# Side-chain chemistry at a minibinder interface with ThiS

The thiamine biosynthesis protein ThiS from Streptomyces presents an awkward site. Much of it is a tail of small residues ending in two glycines, which offers backbone to hydrogen-bond with but little side-chain surface to grip. The neighbouring strands and short helix mix hydrophobic groups with charged ones, so a binder must cover the former without stranding the latter.

Target sequence: MKLHFTGTLQRFVDFDPVLTLPAGTLAETLRRAEERYPRLRPVLRDNGGRLRRTHRVVLNGELLASPDDDLMLRDGDTVEILTAIAGG

Starting minibinder, 89 residues: ELIRAKVKANYKGEVRLSTFYLESEDAIYNLIREIYDNFGDDISSAYISFTDPSGRRYEYDAEFYYDENYYVKVKVKGNGEEFTRTLRR

Co-folded model of the target and the binder:
């Protein structure tokens, strides 16, 4: 599967945001990204160790309303982690 | 529904591709600041494109520069408009 970090997160993955990772749960996939790029963990996680609610998860182009840590990802999946930029 | 904005940035003499997501088309002003915050003072220009949910296409050219007081500014042109903003004093 492929994992992207966009926008404000790109600098923590050296501005090459496409990671090719083994299929697994969303939690496992994020953990593997954090192992490769340790600077991701404090910006992805709140004080309780959970994915910050300000981040959005897009699976195969579809924004997930309430992404679950045990969401199973497949080898052909593309996941984007993002923070949307507000208007005004 | 989020707008996917594609950005081509000239950074340290190289073209870098990035993607940002906007809540609405008027987030372009905040997007320019976010691009600068991500790339820093070594960005010289950026080309930004996106299509809003109604199907309308937007394209912007941004040029980053120092003014005479050493403030970092950006001049943005696109979609029949032109504006300048101060990014750092």
């Amino acid at each position: 599967m492929k994992l992207h970090f966009t926008g404000t997160l790109q600098r923590f993955v050296d501005f090459d945001p496409v990671l090719t990772l083994p299929a697994g749960t969303l939690a496992e996939t994020l953990r593997r990204a954090e192992e490769r790029y340790p600077r991701l963990r404090p910006v992805l996680r709140d004080n309780g160790g959970r994915l910050r609610r300000t981040h959005r998860v897009v699976l195969n182009g579809e924004l997930l309303a309430s992404p679950d840590d045990d969401l199973m990802l497949r080898d052909g999946d593309t996941v984007e982690i993002l923070t949307a930029i507000a208007g005004g | 529904e989020l707008i996917r904005a594609k950005v081509k940035a000239n950074y340290k003499g190289e073209v870098r591709l990035s993607t940002f997501y906007l809540e609405s088309e008027d987030a372009i002003y905040n997007l320019i600041r976010e691009i600068y915050d991500n790339f820093g003072d070594d960005i010289s220009s950026a080309y930004i494109s996106f299509t809003d949910p109604s199907g309308r296409r937007y394209e912007y050219d941004a040029e980053f520069y120092y003014d005479e007081n050493y403030y970092v500014k950006v001049k943005v042109k696109g979609n029949g408009e032109e504006f300048t903003r101060t990014l750092r004093r």

Every structure here is computed, as is every verdict on whether a change strengthens, weakens or maintains binding; nothing is measured.

At the start, the binder's second strand makes backbone hydrogen bonds to target Gly7 and Ile85, and its first helix lies against target Thr8, Phe15 and Ile85. Binder Arg4 forms a salt bridge with target Glu80. Each trial applies swaps to the baseline, the best binder so far.

## Trial 1

The pair p.Ala27Leu/p.Asp37Gln is predicted to be harmless, with no clear benefit, and is not kept. In a binder loop, Leu27 extends alanine's contact with target Ile85 to Ala86 and Gly87. On the helix, Gln37 loses the backbone hydrogen bond that Asp37 makes with target Arg11. Binder Ser18 gains a hydrogen bond to target Gln10, while binder Asp26 leaves target Gly87. Gains and losses may simply cancel.

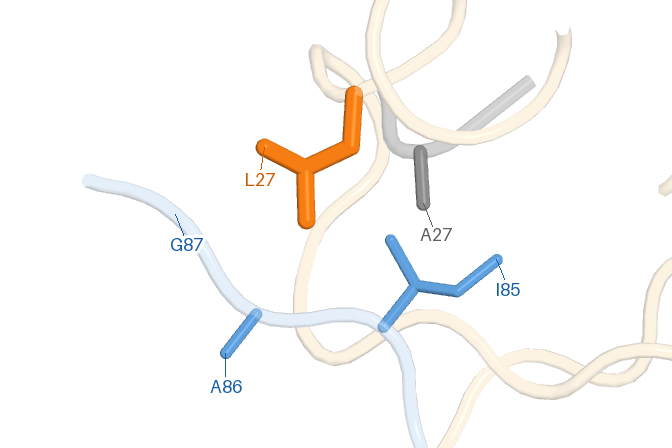
The swap p.Ala27Leu beside target Ile85, Ala86 and Gly87, with the old side chain gray, the new one orange and target residues blue. Here and below, any dashes link polar atoms that lie close in one sampled model; the discussion ignores those that don't recur across predictions.

## Trial 2

With p.Leu22Phe/p.Asp26Glu, the predicted effect is harmful, and the baseline stands. Beforehand, the strand residue Leu22 rests on target Ile85 and the loop residue Asp26 on target Gly87. Both replacements are larger and might crowd the tail, but the variant has no reliable modelled placement in which to check this.

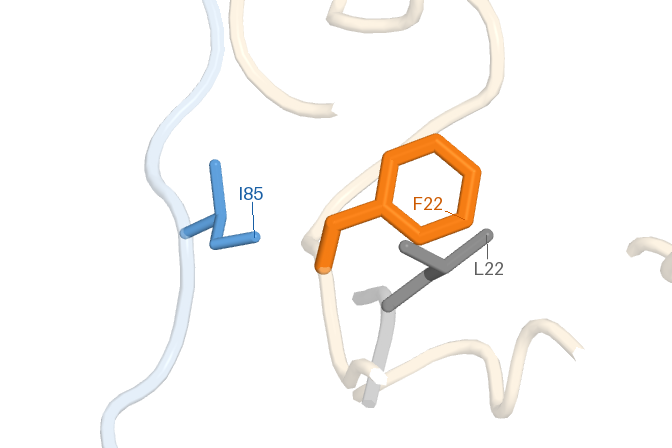
The swap p.Leu22Phe, shown with target Ile85.

## Trial 3

The combination p.Leu17Pro/p.Asn38Leu is predicted to be very helpful and becomes the baseline. On the binder helix, Asn38 only grazes the target, whereas Leu38 settles against target Thr8, Gln10, Arg11 and Phe15. Leucine plausibly suits this patch because it can cover an aromatic ring and the carbon portions of polar side chains without needing a hydrogen-bond partner.

Pro17, in the second strand, is as marginal to target Gln10 as the leucine it replaces, though it could influence the strand's shape. Binder Ser18 now hydrogen-bonds to target Gln10, and binder Leu2 and Glu23 reach target Leu82 and Ala84, respectively. The contacts point toward Leu38, but the credit belongs to the pair.

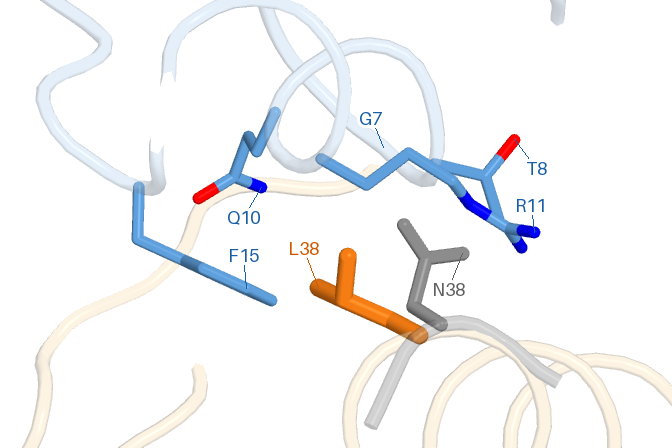
The swap p.Asn38Leu among target Gly7, Thr8, Gln10, Arg11 and Phe15.

## Trial 4

Together, p.Ile32Phe/p.Asp61Thr/p.Tyr70Gly are predicted to be very harmful and are discarded. These positions, in the binder's helix, fourth strand and fifth strand, have no consistent target contact before or after. Binder Leu2 loses target Leu82 and binder Ala27 gains target Ala86, which hardly explains so large an effect. Replacing an aromatic strand residue with glycine could weaken the binder's own fold.

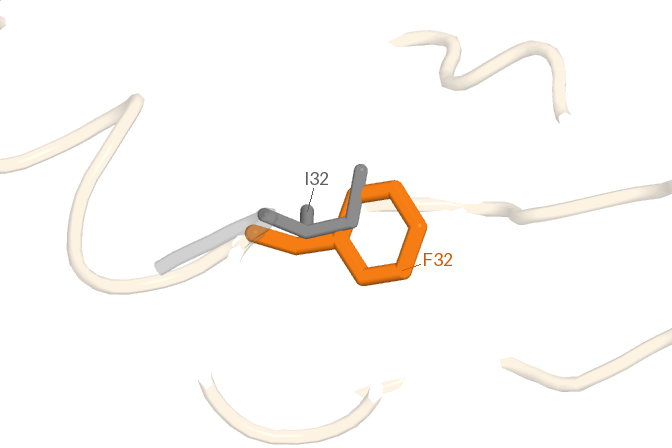
The swap p.Ile32Phe, with no target residue near enough to draw.

## Trial 5

The prediction for p.Thr19Tyr/p.Glu23Lys/p.Phe39Met is strongly harmful, so the baseline remains. Binder Tyr19 and Lys23 preserve the backbone hydrogen bonds to target Gly7 and Ile85, but lose their predecessors' packing on target Thr6 and Ile85, respectively. On the helix, Met39 scarcely reaches target Phe15, which the phenylalanine ring covers. Binder Tyr21 also shifts from target Thr6 and Glu80 toward Ala84. Backbone pairing alone appears insufficient when the surrounding side chains fit less well.

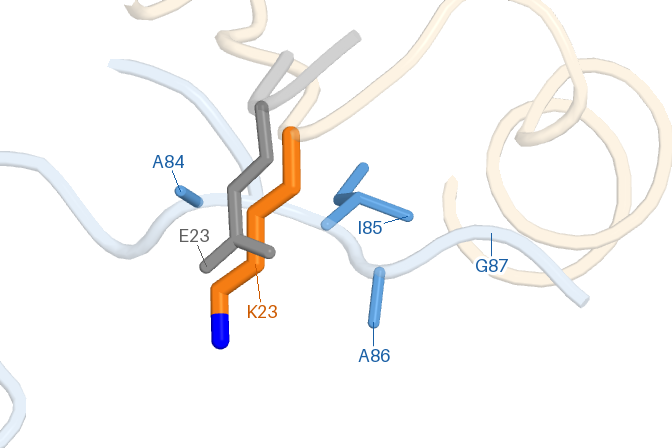
The swap p.Glu23Lys alongside target Ala84, Ile85, Ala86 and Gly87.

## Trial 6

The swaps p.Lys6Arg/p.Glu25Pro/p.Ile32Ala are predicted to be highly harmful and are dropped. None of these first-strand, loop and helix positions touches the target steadily in either form. Yet binder Leu2 loses target Leu82, and binder Tyr21 loses target Thr6. The cause is presumably indirect: proline may constrain the loop, or alanine may leave the helix poorly supported.

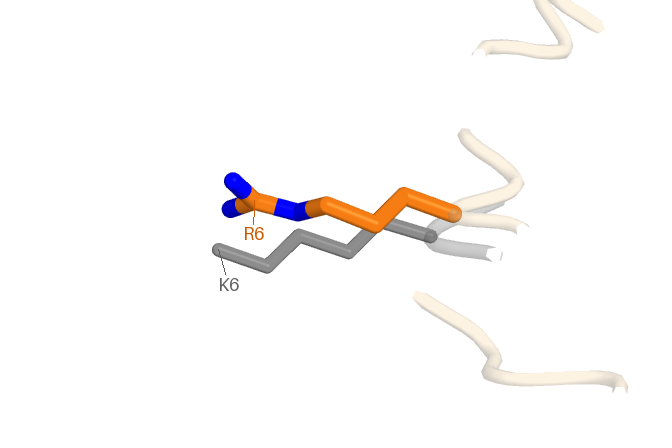
The swap p.Lys6Arg, too far from the target for any of its residues to appear.

## Trial 7

Severe harm is predicted for p.Phe20Gln/p.Glu23Met/p.Leu38Asp, which is not adopted. In the baseline, binder Phe20 lies on target Gly7 and Ile85, Glu23 follows the tail, and Leu38 covers the patch around target Phe15. The variant cannot be positioned with confidence. Putting polar groups in place of Phe20 and Leu38 probably removes useful hydrophobic surface, although Met23 may contribute too.

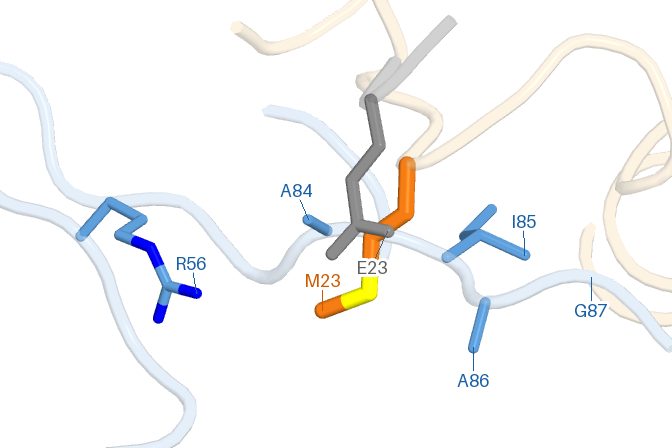
The swap p.Glu23Met with target Arg56 and the tail from Ala84 to Gly87.

## Trial 8

Introducing p.Tyr21Met/p.Glu34Pro/p.Leu38Tyr is predicted to be very harmful, leaving the baseline in place. Binder Tyr21 normally spans target Thr6, Val58, Glu80 and Leu82 and hydrogen-bonds to Glu80, which methionine's side chain is ill equipped to do. Proline may distort the helix where Glu34 meets target Ile85, and tyrosine may be too bulky for the Leu38 site. With no dependable model of the complex, these remain possibilities.

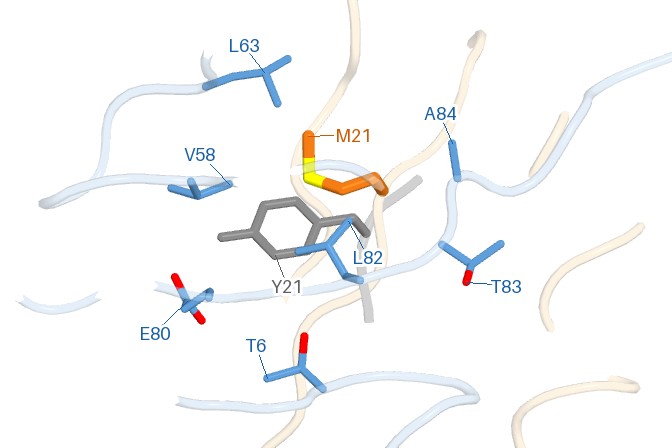
The swap p.Tyr21Met, with target residues including Thr6, Val58, Glu80 and Leu82.

## Trial 9

The pair p.Ser18Ala/p.Tyr66Leu is predicted to be neutral and is not carried forward. Without serine's hydroxyl, the binder's second strand gives up a hydrogen bond to target Gln10. Position 66, in the fourth strand, has no steady target contact with either side chain. The lost bond seems dispensable, perhaps because water can satisfy the glutamine equally well.

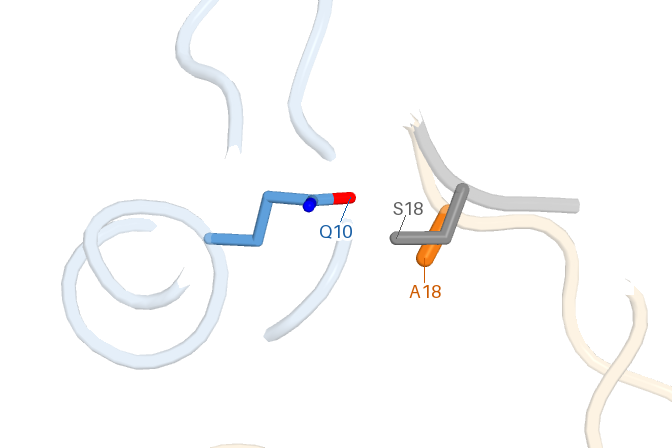
The swap p.Ser18Ala next to target Gln10.

## Trial 10

For p.Glu23Lys/p.Glu34Asn, the predicted result is very harmful, and neither swap is kept. Both binder glutamates contact target Ile85 in the baseline, one from a loop and one from the helix. The variant yields no trustworthy arrangement. Charge may matter, since two acids are removed and a base added, but so may asparagine's shorter reach and weaker preference for helices.

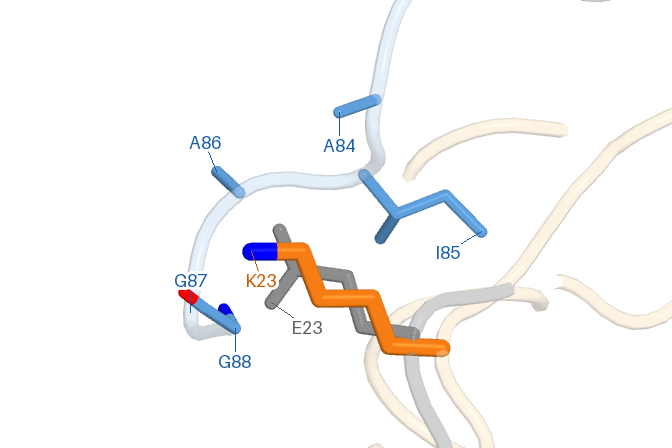
The swap p.Glu23Lys against the target tail from Ala84 to Gly88.

## Trial 11

Combining p.Tyr21Met/p.Leu38Pro is predicted to be strongly harmful, and the baseline is retained. Binder Met21 keeps the backbone bond to target Ile85 and touches target Leu82 and Ala84, but loses tyrosine's contacts with target Thr6, Val58 and Glu80, including the hydrogen bond. Of the target patch covered by Leu38, Pro38 reaches only Arg11. Both the strand and the helix thus cover less of the target, a likely source of the penalty.

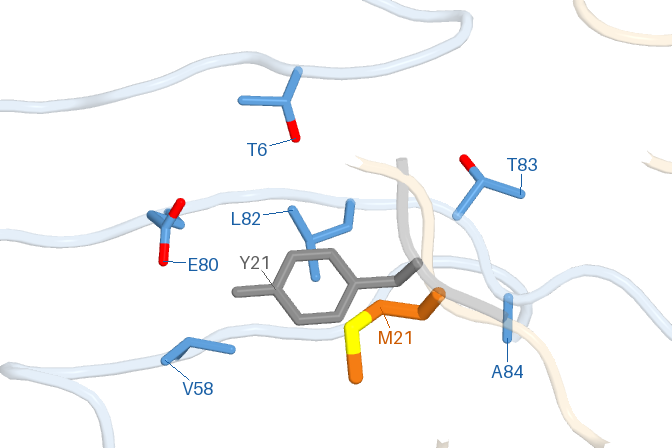
The swap p.Tyr21Met near target Thr6, Val58, Glu80, Leu82, Thr83 and Ala84.

## Trial 12

The set p.Ser18Pro/p.Leu31Ala/p.Glu34Asp is predicted to be very harmful and is set aside. On the binder helix, Ala31 largely loses leucine's contact with target Ile85, while Asp34 maintains the one glutamate makes. Pro18 loses the hydrogen bond to target Gln10, a loss tolerated in trial 9. Thinner packing around target Ile85, or proline disturbing the binder strand, is therefore a likelier explanation.

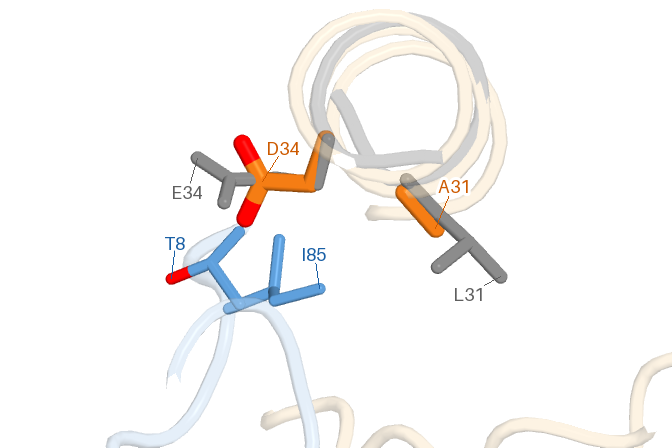
The swaps p.Glu34Asp/p.Leu31Ala with target Thr8 and Ile85.

## Trial 13

The swaps p.Glu1Ser/p.Ser18Ala/p.Ile28Leu are predicted to be helpful, and the variant becomes the baseline. Binder Ala18 again forgoes serine's hydrogen bond to target Gln10. Neither the N-terminal position nor helix position 28 contacts the target steadily, before or after. The contacts do not explain the gain; leucine's greater helix propensity is one possibility, but no swap is isolated.

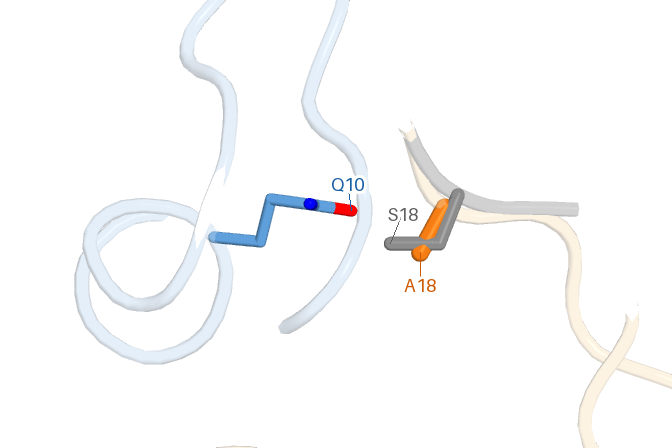
The swap p.Ser18Ala, drawn with target Gln10.

## Trial 14

A very harmful effect is predicted for p.Leu2Pro/p.Thr19Ile/p.Leu31Arg, so the baseline holds. There, binder Leu2 lies on target Leu63 and Leu82, Thr19 packs on target Thr6 and makes backbone hydrogen bonds with target Gly7 and Gln10, and Leu31 meets target Ile85. No convincing complex emerges for the variant. Arginine's charge seems poorly suited to a place against isoleucine, though either other swap could share the blame.

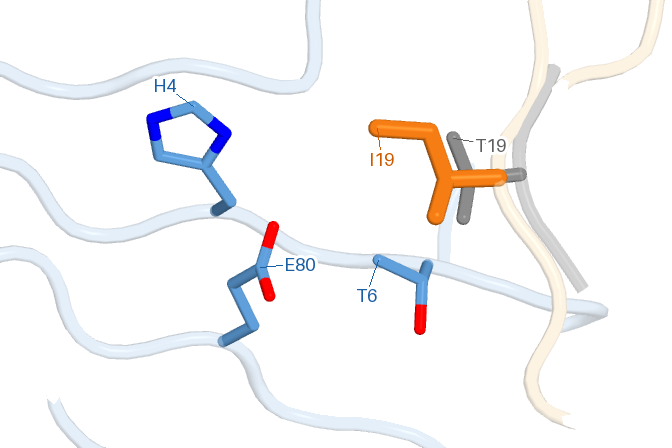
The swap p.Thr19Ile near target His4, Thr6 and Glu80.

## Trial 15

The change p.Asp26Ala/p.Leu31Phe is predicted to be harmless but no improvement, and is not retained. In the binder loop, Ala26 only brushes target Gly87 and Gly88, where aspartate rests on Gly87. Binder Phe31 keeps leucine's packing on target Ile85. Considered with the alanine and arginine variants, this suggests that position 31 needs hydrophobic bulk more than one exact shape.

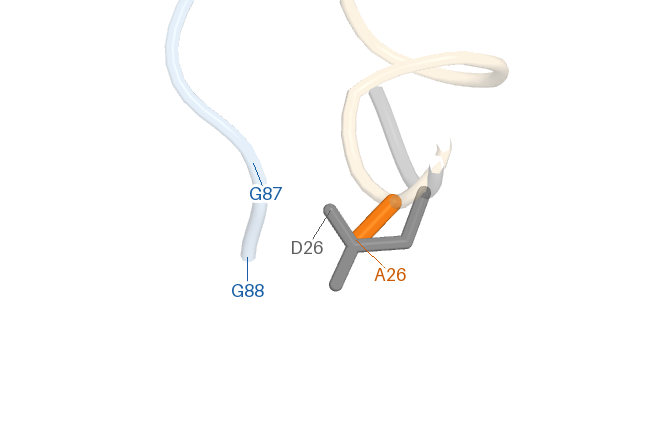
The swap p.Asp26Ala beside target Gly87 and Gly88.

## Trial 16

Applied to the current baseline, p.Glu23Lys/p.Glu34Asn is again predicted to be very harmful and is discarded. The glutamates' contacts with the target tail once more give way to an uncertain placement. The agreement with trial 10 strengthens the case against the pair without separating its members.

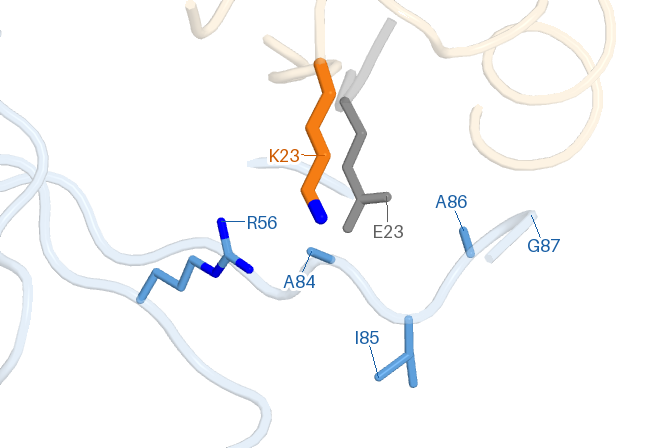
The swap p.Glu23Lys with target Arg56, Ala84, Ile85, Ala86 and Gly87.

## Trial 17

The pair p.Tyr21Leu/p.Glu34Met is predicted to be highly harmful, and the baseline is unchanged. Binder Leu21 keeps the backbone bond to target Ile85 and the contact with target Leu82, but exchanges target Val58 and Glu80 for Arg56 and Ala84, forfeiting the hydrogen bond to Glu80. Binder Met34 stays on target Ile85 and adds target Thr8. As with methionine at position 21, hydrophobicity apparently cannot replace tyrosine's reach and hydroxyl, though Met34 is not cleared.

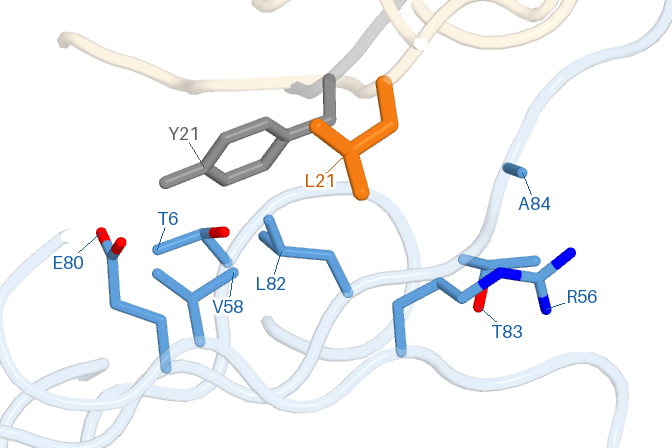
The swap p.Tyr21Leu, with target residues including Arg56, Val58, Glu80, Leu82 and Ala84.

## The resulting design and what the site favors

The best design comes from trial 13 and carries p.Glu1Ser/p.Leu17Pro/p.Ser18Ala/p.Ile28Leu/p.Asn38Leu. Its interface is modelled with confidence, and it is predicted to bind far better than the starting design.

Final sequence: SLIRAKVKANYKGEVRPATFYLESEDALYNLIREIYDLFGDDISSAYISFTDPSGRRYEYDAEFYYDENYYVKVKVKGNGEEFTRTLRR

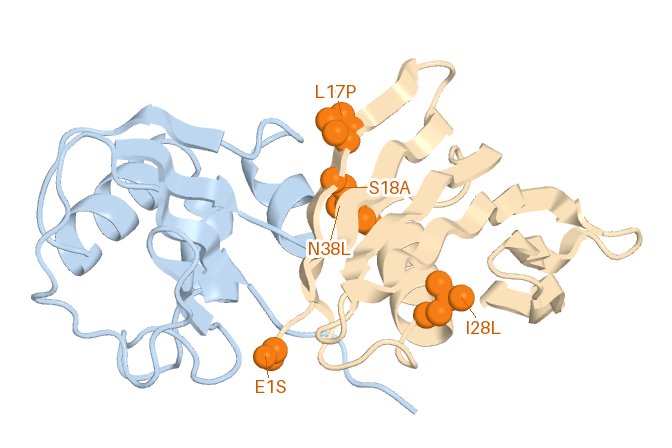
The whole final complex, with the target pale blue, the binder pale orange and side chains that differ from the start as orange spheres.

The predictions favor a binder whose residues 19, 21 and 23 pair with the target backbone at Gly7 and Ile85, while Phe20, Leu22 and a leucine or phenylalanine at 31 enclose target Ile85. Binder Tyr21 offers a ring for target Val58 and Leu82 and a hydroxyl for target Glu80, which also pairs with binder Arg4. On the helix, Leu38 and Phe39 supply hydrophobic cover around target Phe15. Binder Glu23 and Glu34 are best retained, whereas the polar side chains at 18 and 26 appear optional.

The predictions disfavor small or charged replacements for these hydrophobic residues, loss of Tyr21, proline at helix positions 34 or 38, and drastic swaps in the supporting fold. Because every trial combines swaps, each preference for an individual residue remains an inference.